The target is an OmpA-like domain-containing protein from Phyllobacterium brassicacearum.

Target sequence: MSLPGDVLFAFDSDAVSKNAEPALEKITRFIASVPAGVVVVEGHTDSVGTQAYNHDLSRRRARSVAAWLTAHGVPEARLTERGKGEGEPVATNETEAGKATNRRVDFIVPK

Starting minibinder sequence: SEEELEEFFRALAEFAERTAGGRFTETPDSFIFSFPLSDDGDDEDDLLFFRMLEYLARRLREEAEAQ

The predicted pose of the binder on its target:
């Protein structure tokens, strides 16, 4: 039996989807469990679209994730957000699988 | 100890790379967890990833308290 994975956002959207909420609840608990420090919520896109559009979209998505976390118990002081658009790929943008990997939110946790 | 924590994270990174396609990265100053926006993964792989996050959080807490 195969169940769909979590999806943070619908296509071309910056609203947190209902499918993402269980994962975000676990991330909330994770942030509460790690030592004090500021976690950076960093948005990323694939290479489809302009750099300016992707930068803005990624920033808006990071803000939406951070706002959800704050609304569900993470202190605002524990979070900051930023967008990187398409500028920091982790996989090739020449395949659909690689693009899907690049469409992500990174949580950067200080040591 | 700090050396034990670093060894543990190295093992976690290797496991995550084989299982979750590199969702975990360590830098000198931070740990980076990537959460994909698309539904391309297996639900079992997602569950393993979040279990690893829970374990990691516990280990970071224990090491911080030991210092």
């Amino acid at each position: 039996m195969s169940l769909p994975g979590d999806v943070l956002f619908a296509f071309d959207s910056d609203a947190v989807s209902k499918n993402a909420e269980p994962a975000l609840e676990k991330i909330t608990r994770f942030i509460a469990s790690v030592p004090a420090g500021v976690v950076v919520v960093e948005g990323h896109t694939d290479s489809v679209g302009t750099q300016a559009y992707n930068h803005d979209l990624s920033r808006r998505r990071a803000r939406s994730v951070a706002a959800w976390l704050t609304a569900h118990g993470v202190p605002e002081a524990r979070l900051t957000e930023r967008g990187k658009g398409e500028g920091e790929p982790v996989a090739t943008n020449e395949t659909e699988a690689g693009k899907a990997t690049n469409r992500r939110v990174d949580f950067i946790v200080p040591k | 100890s700090e050396e034990e924590l670093e060894e543990f994270f190295r093992a976690l990174a290797e496991f995550a790379e084989r299982t979750a396609g590199g969702r975990f990265t360590e830098t000198p100053d931070s740990f980076i967890f990537s959460f994909p926006l698309s539904d391309d993964g297996d639900d079992e792989d997602d569950l393993l990833f979040f279990r690893m996050l829970e374990y990691l959080a516990r280990r970071l807490r224990e090491e911080a308290e030991a210092q």

Nothing here comes from a binding experiment: every structure and outcome is a computed prediction.

Does F33K + F35Q + A57L + L60M push the starting binder's affinity up or down? On its second strand, Phe33 rests against the target's Phe30 and Val109, and Phe35 against Ala23, Ile27 and Phe107. On its second helix, Ala57 meets the target's Phe30 and Leu60 meets Val34.

Down, by prediction, so the starting design remains the baseline, the best design so far. The candidate has no reliable docked position. Polar side chains in a greasy patch are a plausible cause, though the four changes cannot be separated.

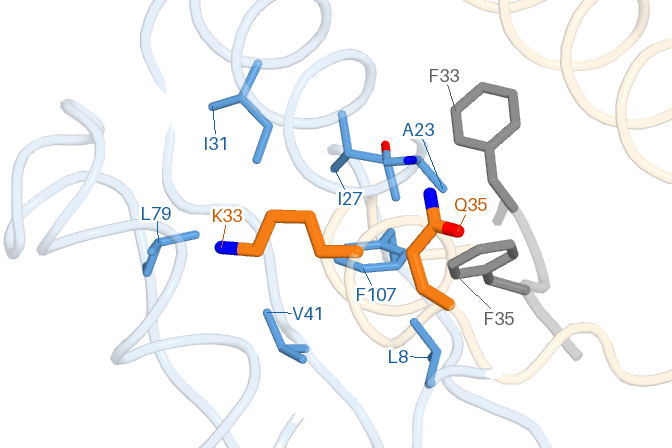
F33K and F35Q overlaid on the baseline's pose near target Ala23, Ile27 and Phe107, with old side chains gray, new ones orange and target residues blue. Each close-up shows one of several predicted models, with close polar atoms joined by dashes; only those that persist from model to model count as bonds in the text.

Does P36S reduce affinity? Pro36, on the binder's second strand, only grazes the target's Arg103 and Arg104.

No, it is predicted to raise it, and the candidate becomes the baseline. Ser36 hydrogen-bonds to the backbone of target Ala100, and the binder's helix gains contacts with Lys26, Ile27 and Val109, though its Phe35 leaves Ile27. Serine probably helps by offering polar groups that proline lacks and by freeing the strand's backbone.

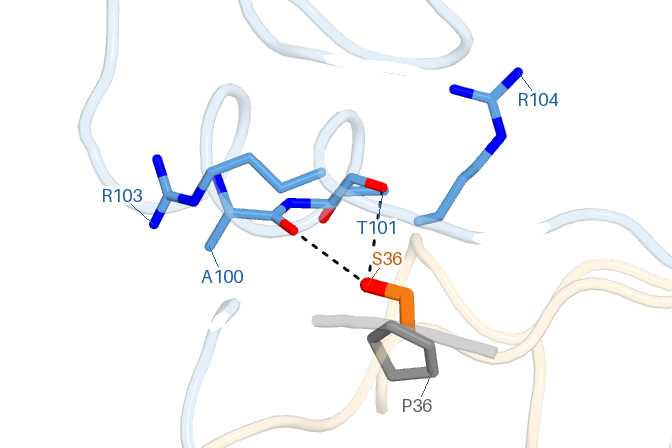
P36S beside target Ala100, Thr101, Arg103 and Arg104.

With F33I + F50G, would the binder hold on more firmly? Its Phe33 now lies against the target's Ile27, Phe30, Phe107 and Val109, and its helical Phe50 against Lys26.

Yes, more firmly in the model, and both changes join the baseline. Ile33 keeps the Phe30 contact and the backbone bond to Phe107, while Gly50 hardly reaches Lys26. Isoleucine suits a strand, but the thinner contacts do not explain the gain.

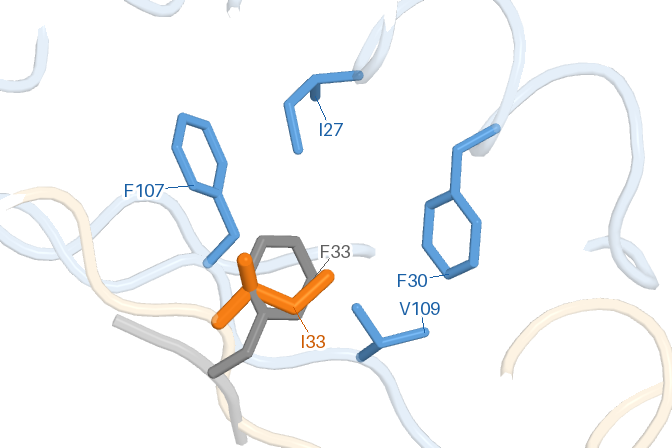
F33I among target Ile27, Phe30, Phe107 and Val109.

Can you tell what A64R does to affinity? Ala64, near the end of the binder's second helix, touches the target's Pro35.

It leaves predicted affinity about unchanged and is not kept. Arg64 touches target Pro35 and Lys111 and hydrogen-bonds to the backbone of Ala36 and Pro110. At this edge of the interface, the new bonds may only repay the cost of pinning down a flexible side chain.

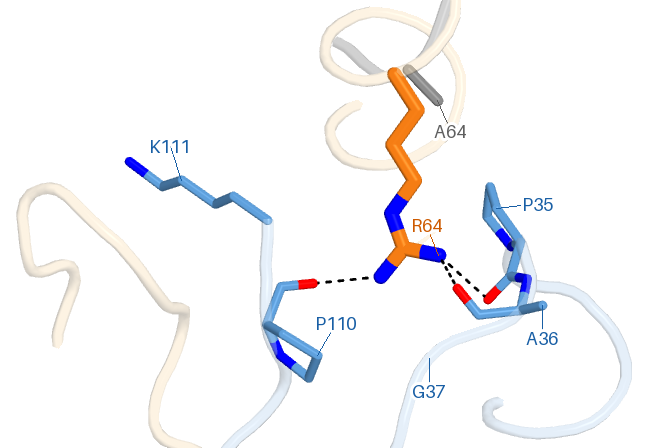
A64R near target Pro35, Ala36, Pro110 and Lys111.

How would you describe the impact of I33V + A57I on binding? The binder's Ile33 and Ala57 both touch the target's Phe30, one from the strand and one from the helix.

Negative, according to the prediction, so the baseline stays. Val33 keeps only its backbone bond, Ile57 spreads across target Phe30, Ser33 and Val34, and the binder's Ala64 loses Pro35. The bulkier residue at 57 may displace the helix, but neither change is tested alone.

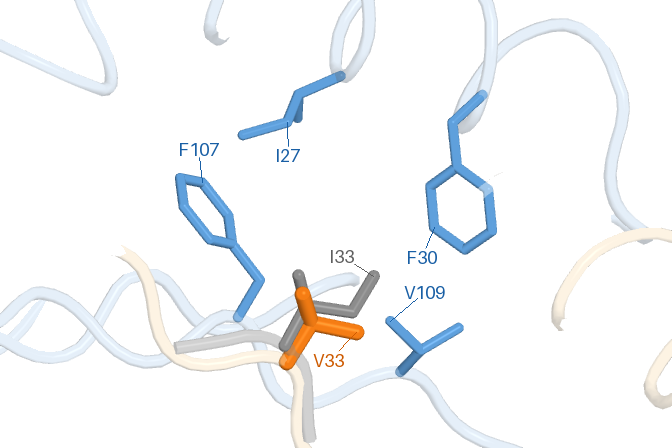
I33V among target Ile27, Phe30, Phe107 and Val109.

If you tried P28Y + R61V + E63W + A64T, what would you anticipate? The binder's loop residue Pro28 and helical Glu63 just brush the target's Lys111. Its Arg61 hydrogen-bonds to the backbone of target Ser33, and its Ala64 touches Pro35.

A steep predicted decline, with no dependable binding mode, so nothing is kept. Valine cannot make the arginine's hydrogen bond, and both valine and threonine are less comfortable in helices, but any of the four could contribute.

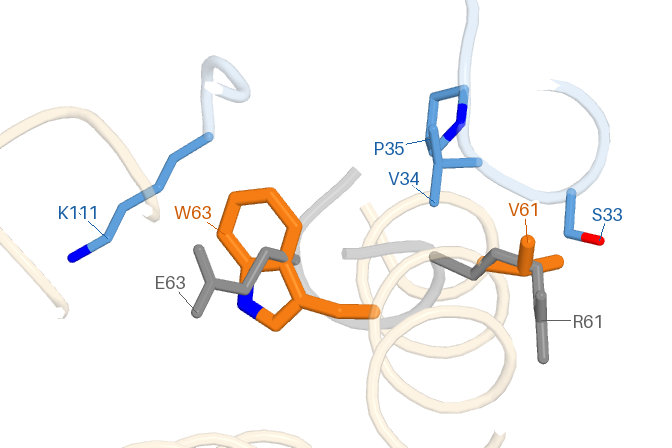
R61V and E63W near target Ser33, Val34, Pro35 and Lys111.

In your opinion, does S30G + F35I move affinity up or down? On the binder's strand, Ser30 skims the target from Ile108 to Lys111, while Phe35 now touches Leu8 and Ala23 and makes a backbone bond to Val105.

Neither, the model suggests, and the baseline stands. Gly30 remains marginal, and Ile35 keeps the backbone bond while moving onto target Ile27 and Phe107. Position 35 apparently does not need an aromatic ring.

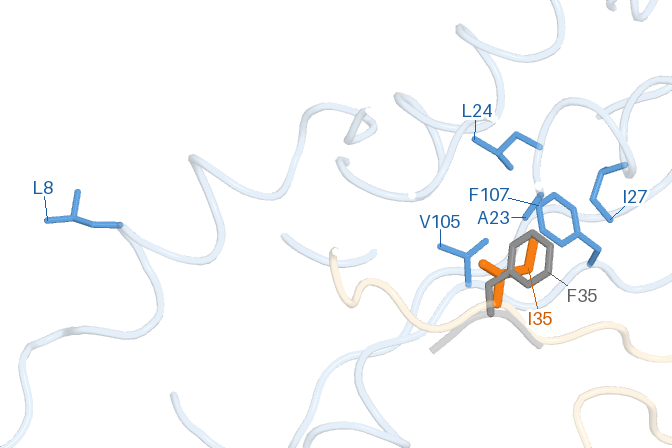
F35I among target Leu8, Ala23, Ile27, Val105 and Phe107.

Does L53N weaken binding? Leu53, on the binder's second helix, nestles against the target's Lys26, Ile27 and Phe30.

Yes, predicted binding falls sharply, and the change is dropped. The candidate finds no convincing placement. Asparagine is close to leucine in size, so the likely trouble is a polar amide on a hydrophobic face, along with its poorer fit to a helix.

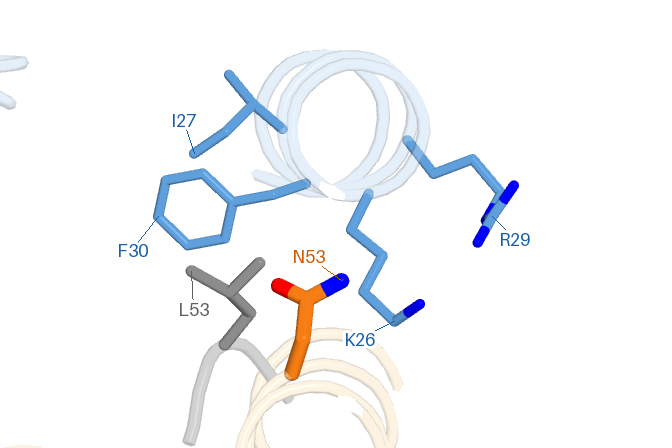
L53N overlaid on the baseline's pose near target Lys26, Ile27 and Phe30.

Would a binder carrying L56D grip more firmly? Its Leu56, one helical turn further along, leans on the target's Phe30.

No, far less firmly by prediction, and the baseline is retained. The complex cannot be modelled with confidence. A carboxylate is costly to strip of water, and the target's aromatic ring probably offers little in return.

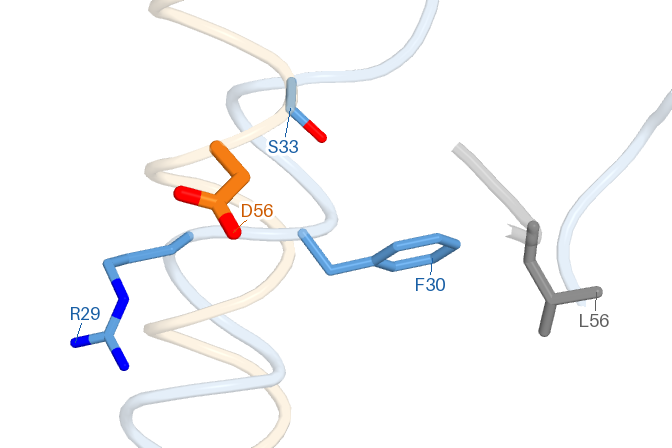
L56D overlaid on the baseline's pose near target Arg29, Phe30 and Ser33.

What does R23Q + S30K do to affinity? The binder's Arg23 sits in a loop without lasting target contact, and its Ser30 lightly touches the target from Ile108 to Lys111.

It lowers the computed affinity, so neither change stays. Gln23 remains clear of the target, and Lys30 lies against target Ile108. A positive charge near the target's Lys111 might be unwelcome, but the contacts give no clear explanation.

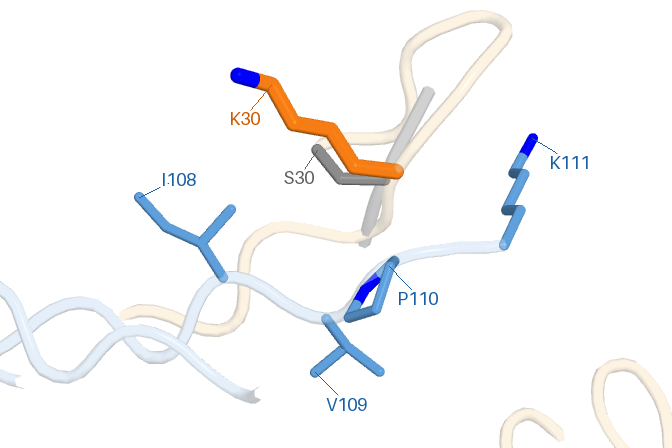
S30K beside target Ile108, Val109, Pro110 and Lys111.

How would you rate the effect of D29N + I33P + S38A + D39T? The binder's Asp29 and Ile33 make backbone bonds to the target's Lys111 and Phe107, respectively, and Ile33 also touches Phe30. In the loop after the strand, Ser38 touches target Ala100 and hydrogen-bonds to Arg103, while Asp39 grazes Gly5, Asp6 and Val7.

Strongly negative, the prediction says, with no trustworthy docking, and the candidate is set aside. Proline has no backbone amide hydrogen and could disrupt the middle of the strand pairing, though the other changes may share the blame.

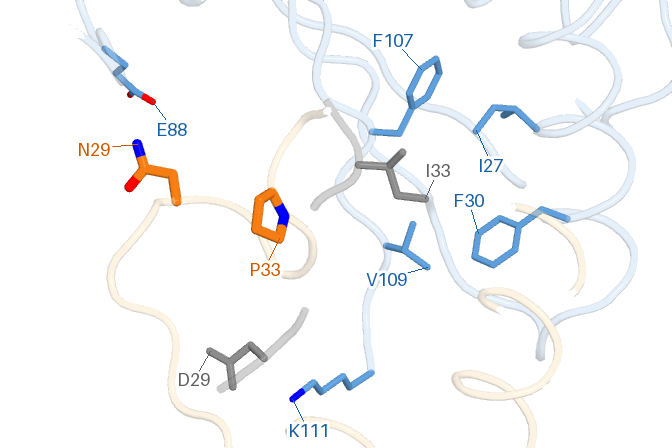
I33P and D29N overlaid on the baseline's pose near target Phe30, Phe107, Val109 and Lys111.

What outcome would you anticipate from D29N + L56E? The binder's loop residue Asp29 bonds backbone to backbone with the target's Lys111, and its Leu56 touches Phe30.

A large decline in modelled binding, so the baseline holds. No well-defined complex emerges. The result with L56D points to the acid beside target Phe30, although a contribution from D29N cannot be excluded.

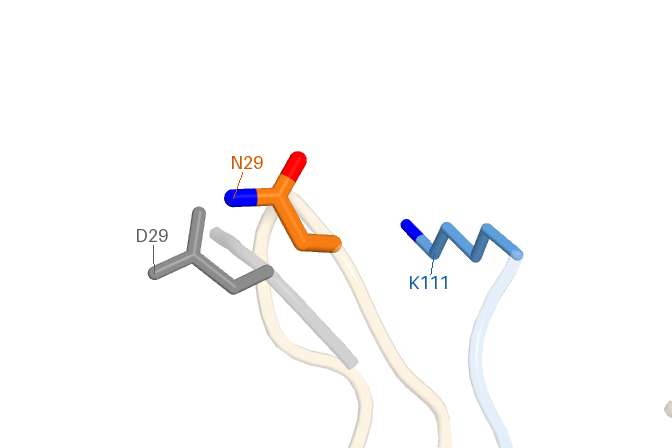
D29N beside target Lys111.

Would you say F35P + L37I sends affinity up or down? The binder's Phe35 touches the target's Leu8 and Ala23, and its loop residue Leu37 touches Leu8, Phe9, Arg61 and Arg103. Their backbones bond to target Val105 and Arg103, respectively.

Neither direction, as computed, and the pair is not adopted. Both backbone bonds disappear, as do the hydrogen bonds of the binder's Ser36 and Ser38. Its Pro35 now meets target Ile27 and Phe107, and its Ile37 meets Asp6, Leu8, Asn19 and Ala20. This end of the strand seems able to rearrange, with new packing perhaps offsetting the lost bonds.

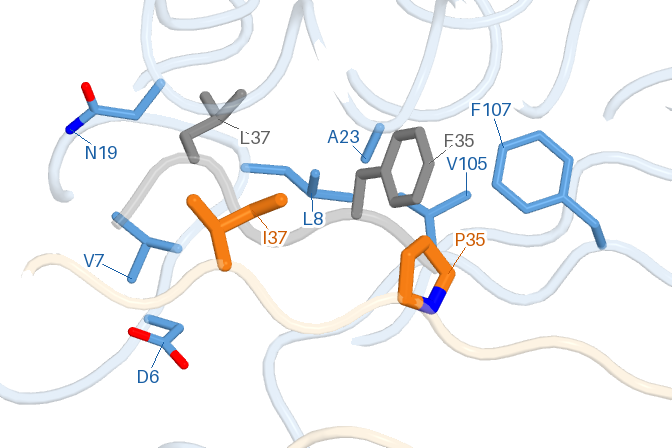
L37I and F35P near target Asp6, Leu8, Asn19 and Phe107, with the earlier binder overlaid on the candidate's pose.

Does E63V reduce affinity? Glu63, late in the binder's second helix, makes only glancing contact with the target's Lys111.

Yes, it is predicted to, and Glu63 stays. Val63 makes no lasting contact, and the binder's Arg59 no longer sits close to the like-charged Lys111. Those shifts hardly explain the loss, which may reflect weaker long-range attraction or a less stable helix.

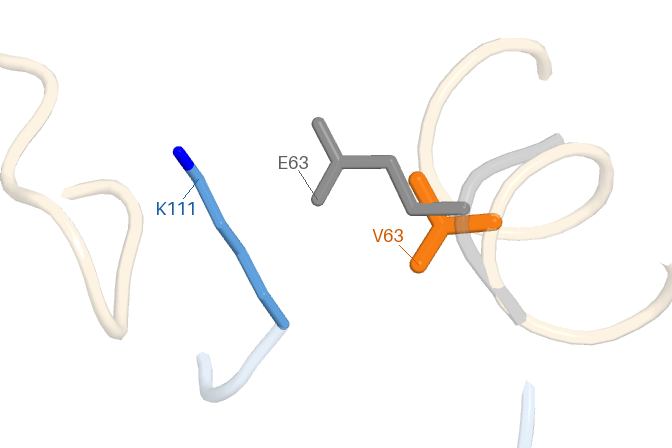
E63V beside target Lys111.

With D29E + D46T + A57I + E63R, would the binder hold more firmly? Its Asp29 makes a backbone bond to the target's Lys111, and on its helix Asp46 forms a salt bridge with Lys26, Ala57 touches Phe30 and Glu63 brushes Lys111.

No, less firmly in the prediction, and the baseline is unchanged. Glu29 keeps the backbone bond, but Thr46 and Arg63 have no stable contacts, and the binder's Glu54 takes over the bridge to Lys26. Ile57 meets target Arg29 and Phe30 while the binder's Leu53 loses Phe30. Crowding at 57 and the loss of acids near target lysines are both plausible causes.

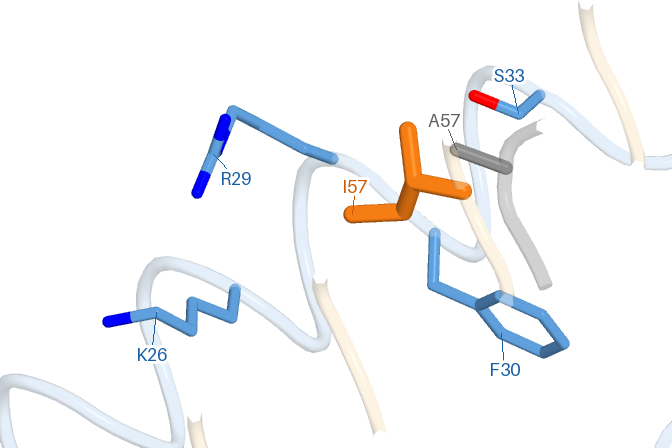
A57I near target Lys26, Arg29, Phe30 and Ser33, with the earlier binder overlaid on the candidate's pose.

Can you say what L53W does to affinity? The binder's Leu53 fits against the target's Lys26, Ile27 and Phe30.

It lowers the modelled affinity and is not carried forward. Trp53 still touches Ile27 and Phe30, but the binder's Ile33 loses Phe30 and its Phe49 loses Ile27. The large ring probably pushes its neighbours off the target, so size appears to matter here as well as hydrophobicity.

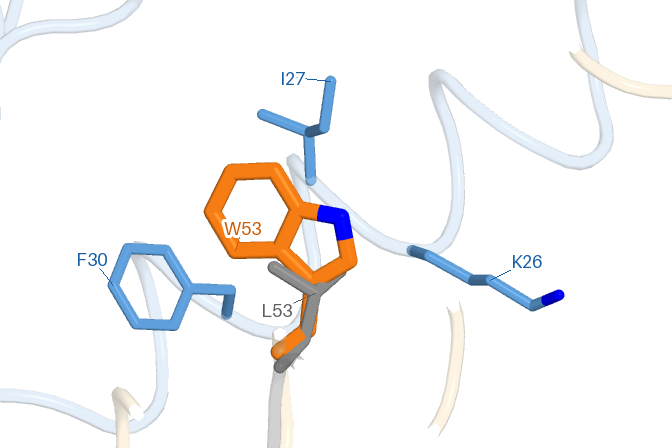
L53W against target Lys26, Ile27 and Phe30.

How would you describe the impact of F35L + L37D? The binder's Phe35 sits against the target's Leu8 and Ala23, and its Leu37 against Leu8, Phe9, Arg61 and Arg103.

Positive, by prediction, and this candidate becomes the baseline. Leu35 keeps its contacts and adds target Phe107. Asp37 forms a salt bridge with target Arg103, hydrogen-bonds to the backbone of Val7 and Leu8, and makes backbone bonds with Ala100 and Arg103. The binder's Ser36 and Ser38 give up earlier hydrogen bonds. A carboxylate looks well suited to this polar pocket, though the credit belongs to the pair.

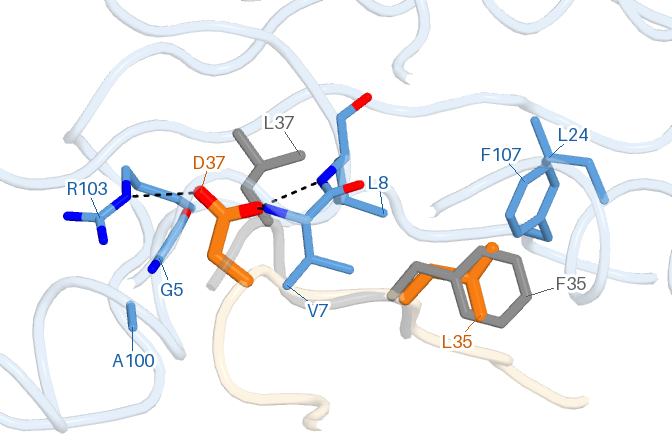
L37D and F35L among target Val7, Leu8, Ala100, Arg103 and Phe107.

If you tried A11R + F31I + I33V + S34T, what would you expect? Ala11, in the binder's first helix, makes no lasting target contact. Along its strand, Phe31 touches the target's Lys111, Ile33 touches Phe30 and Ser34 hydrogen-bonds to Asp106.

A predicted improvement, and all four enter the baseline. Arg11 stays off the target, and Ile31 loses Lys111 but keeps its backbone bond to Val109. Val33 touches target Ile27 and Phe30, and Thr34 keeps the Asp106 bond while adding Arg104. Side chains branched near the backbone may steady the strand, but no change is isolated. Valine at 33 is evidently acceptable in this setting, which adds to the suspicion that A57I hurt the earlier pairing.

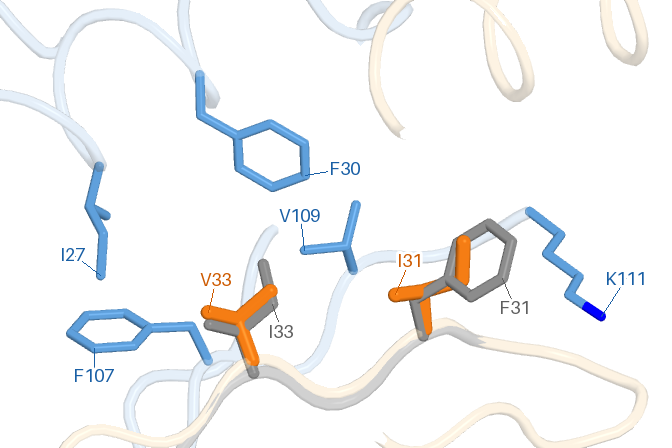
I33V and F31I near target Ile27, Phe30, Val109 and Lys111.

What is your view: does A57S push affinity up or down? The binder's Ala57 now touches the target's Phe30 and Ser33.

Neither, as far as the model shows, so alanine stays. Ser57 makes the same contacts, suggesting that a hydroxyl is tolerated here on a small side chain.

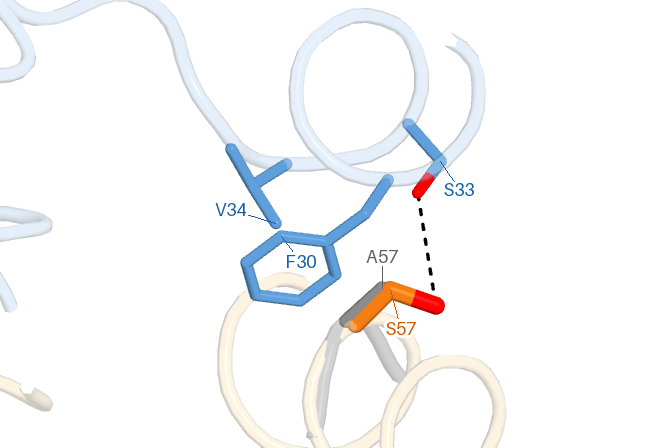
A57S beside target Phe30, Ser33 and Val34.

The best design overall carries A11R + F31I + I33V + S34T + F35L + P36S + L37D + F50G, with position 33 having passed from phenylalanine through isoleucine to valine. It is predicted to bind far better than the starting design, with a confidently modelled interface.

Final sequence: SEEELEEFFRRLAEFAERTAGGRFTETPDSIIVTLSDSDDGDDEDDLLFGRMLEYLARRLREEAEAQ

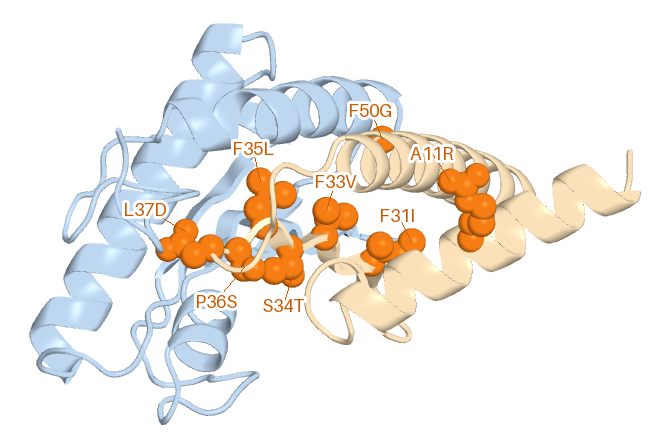
The whole final complex, with the target pale blue, the binder pale orange and the side chains that differ from the start as orange spheres.

The predictions favor a binder that pairs a strand with the target's edge strand and lays a helix across the hydrophobic patch around target Ile27 and Phe30. Binder positions 31, 33 and 35 bond to the backbone of target Val109, Phe107 and Val105, and medium-sized aliphatic side chains serve well there. A hydroxyl at 34 meets target Asp106, serine is preferred to proline at 36, and aspartate at 37, alongside leucine at 35, suits target Arg103 and the exposed backbone of Val7 and Leu8.

On the binder's helix, the models favor leucine at 53 and 56 against target Phe30, a small residue at 57, and glutamate at 63 near target Lys111. They argue against asparagine or tryptophan at 53, acids at 56 and valine at 63. Lysine or proline at 33 and isoleucine at 57 also look risky, though they appear only in combination with other changes. Extra contacts at the rim, such as those of arginine at 64, need not bring any predicted gain.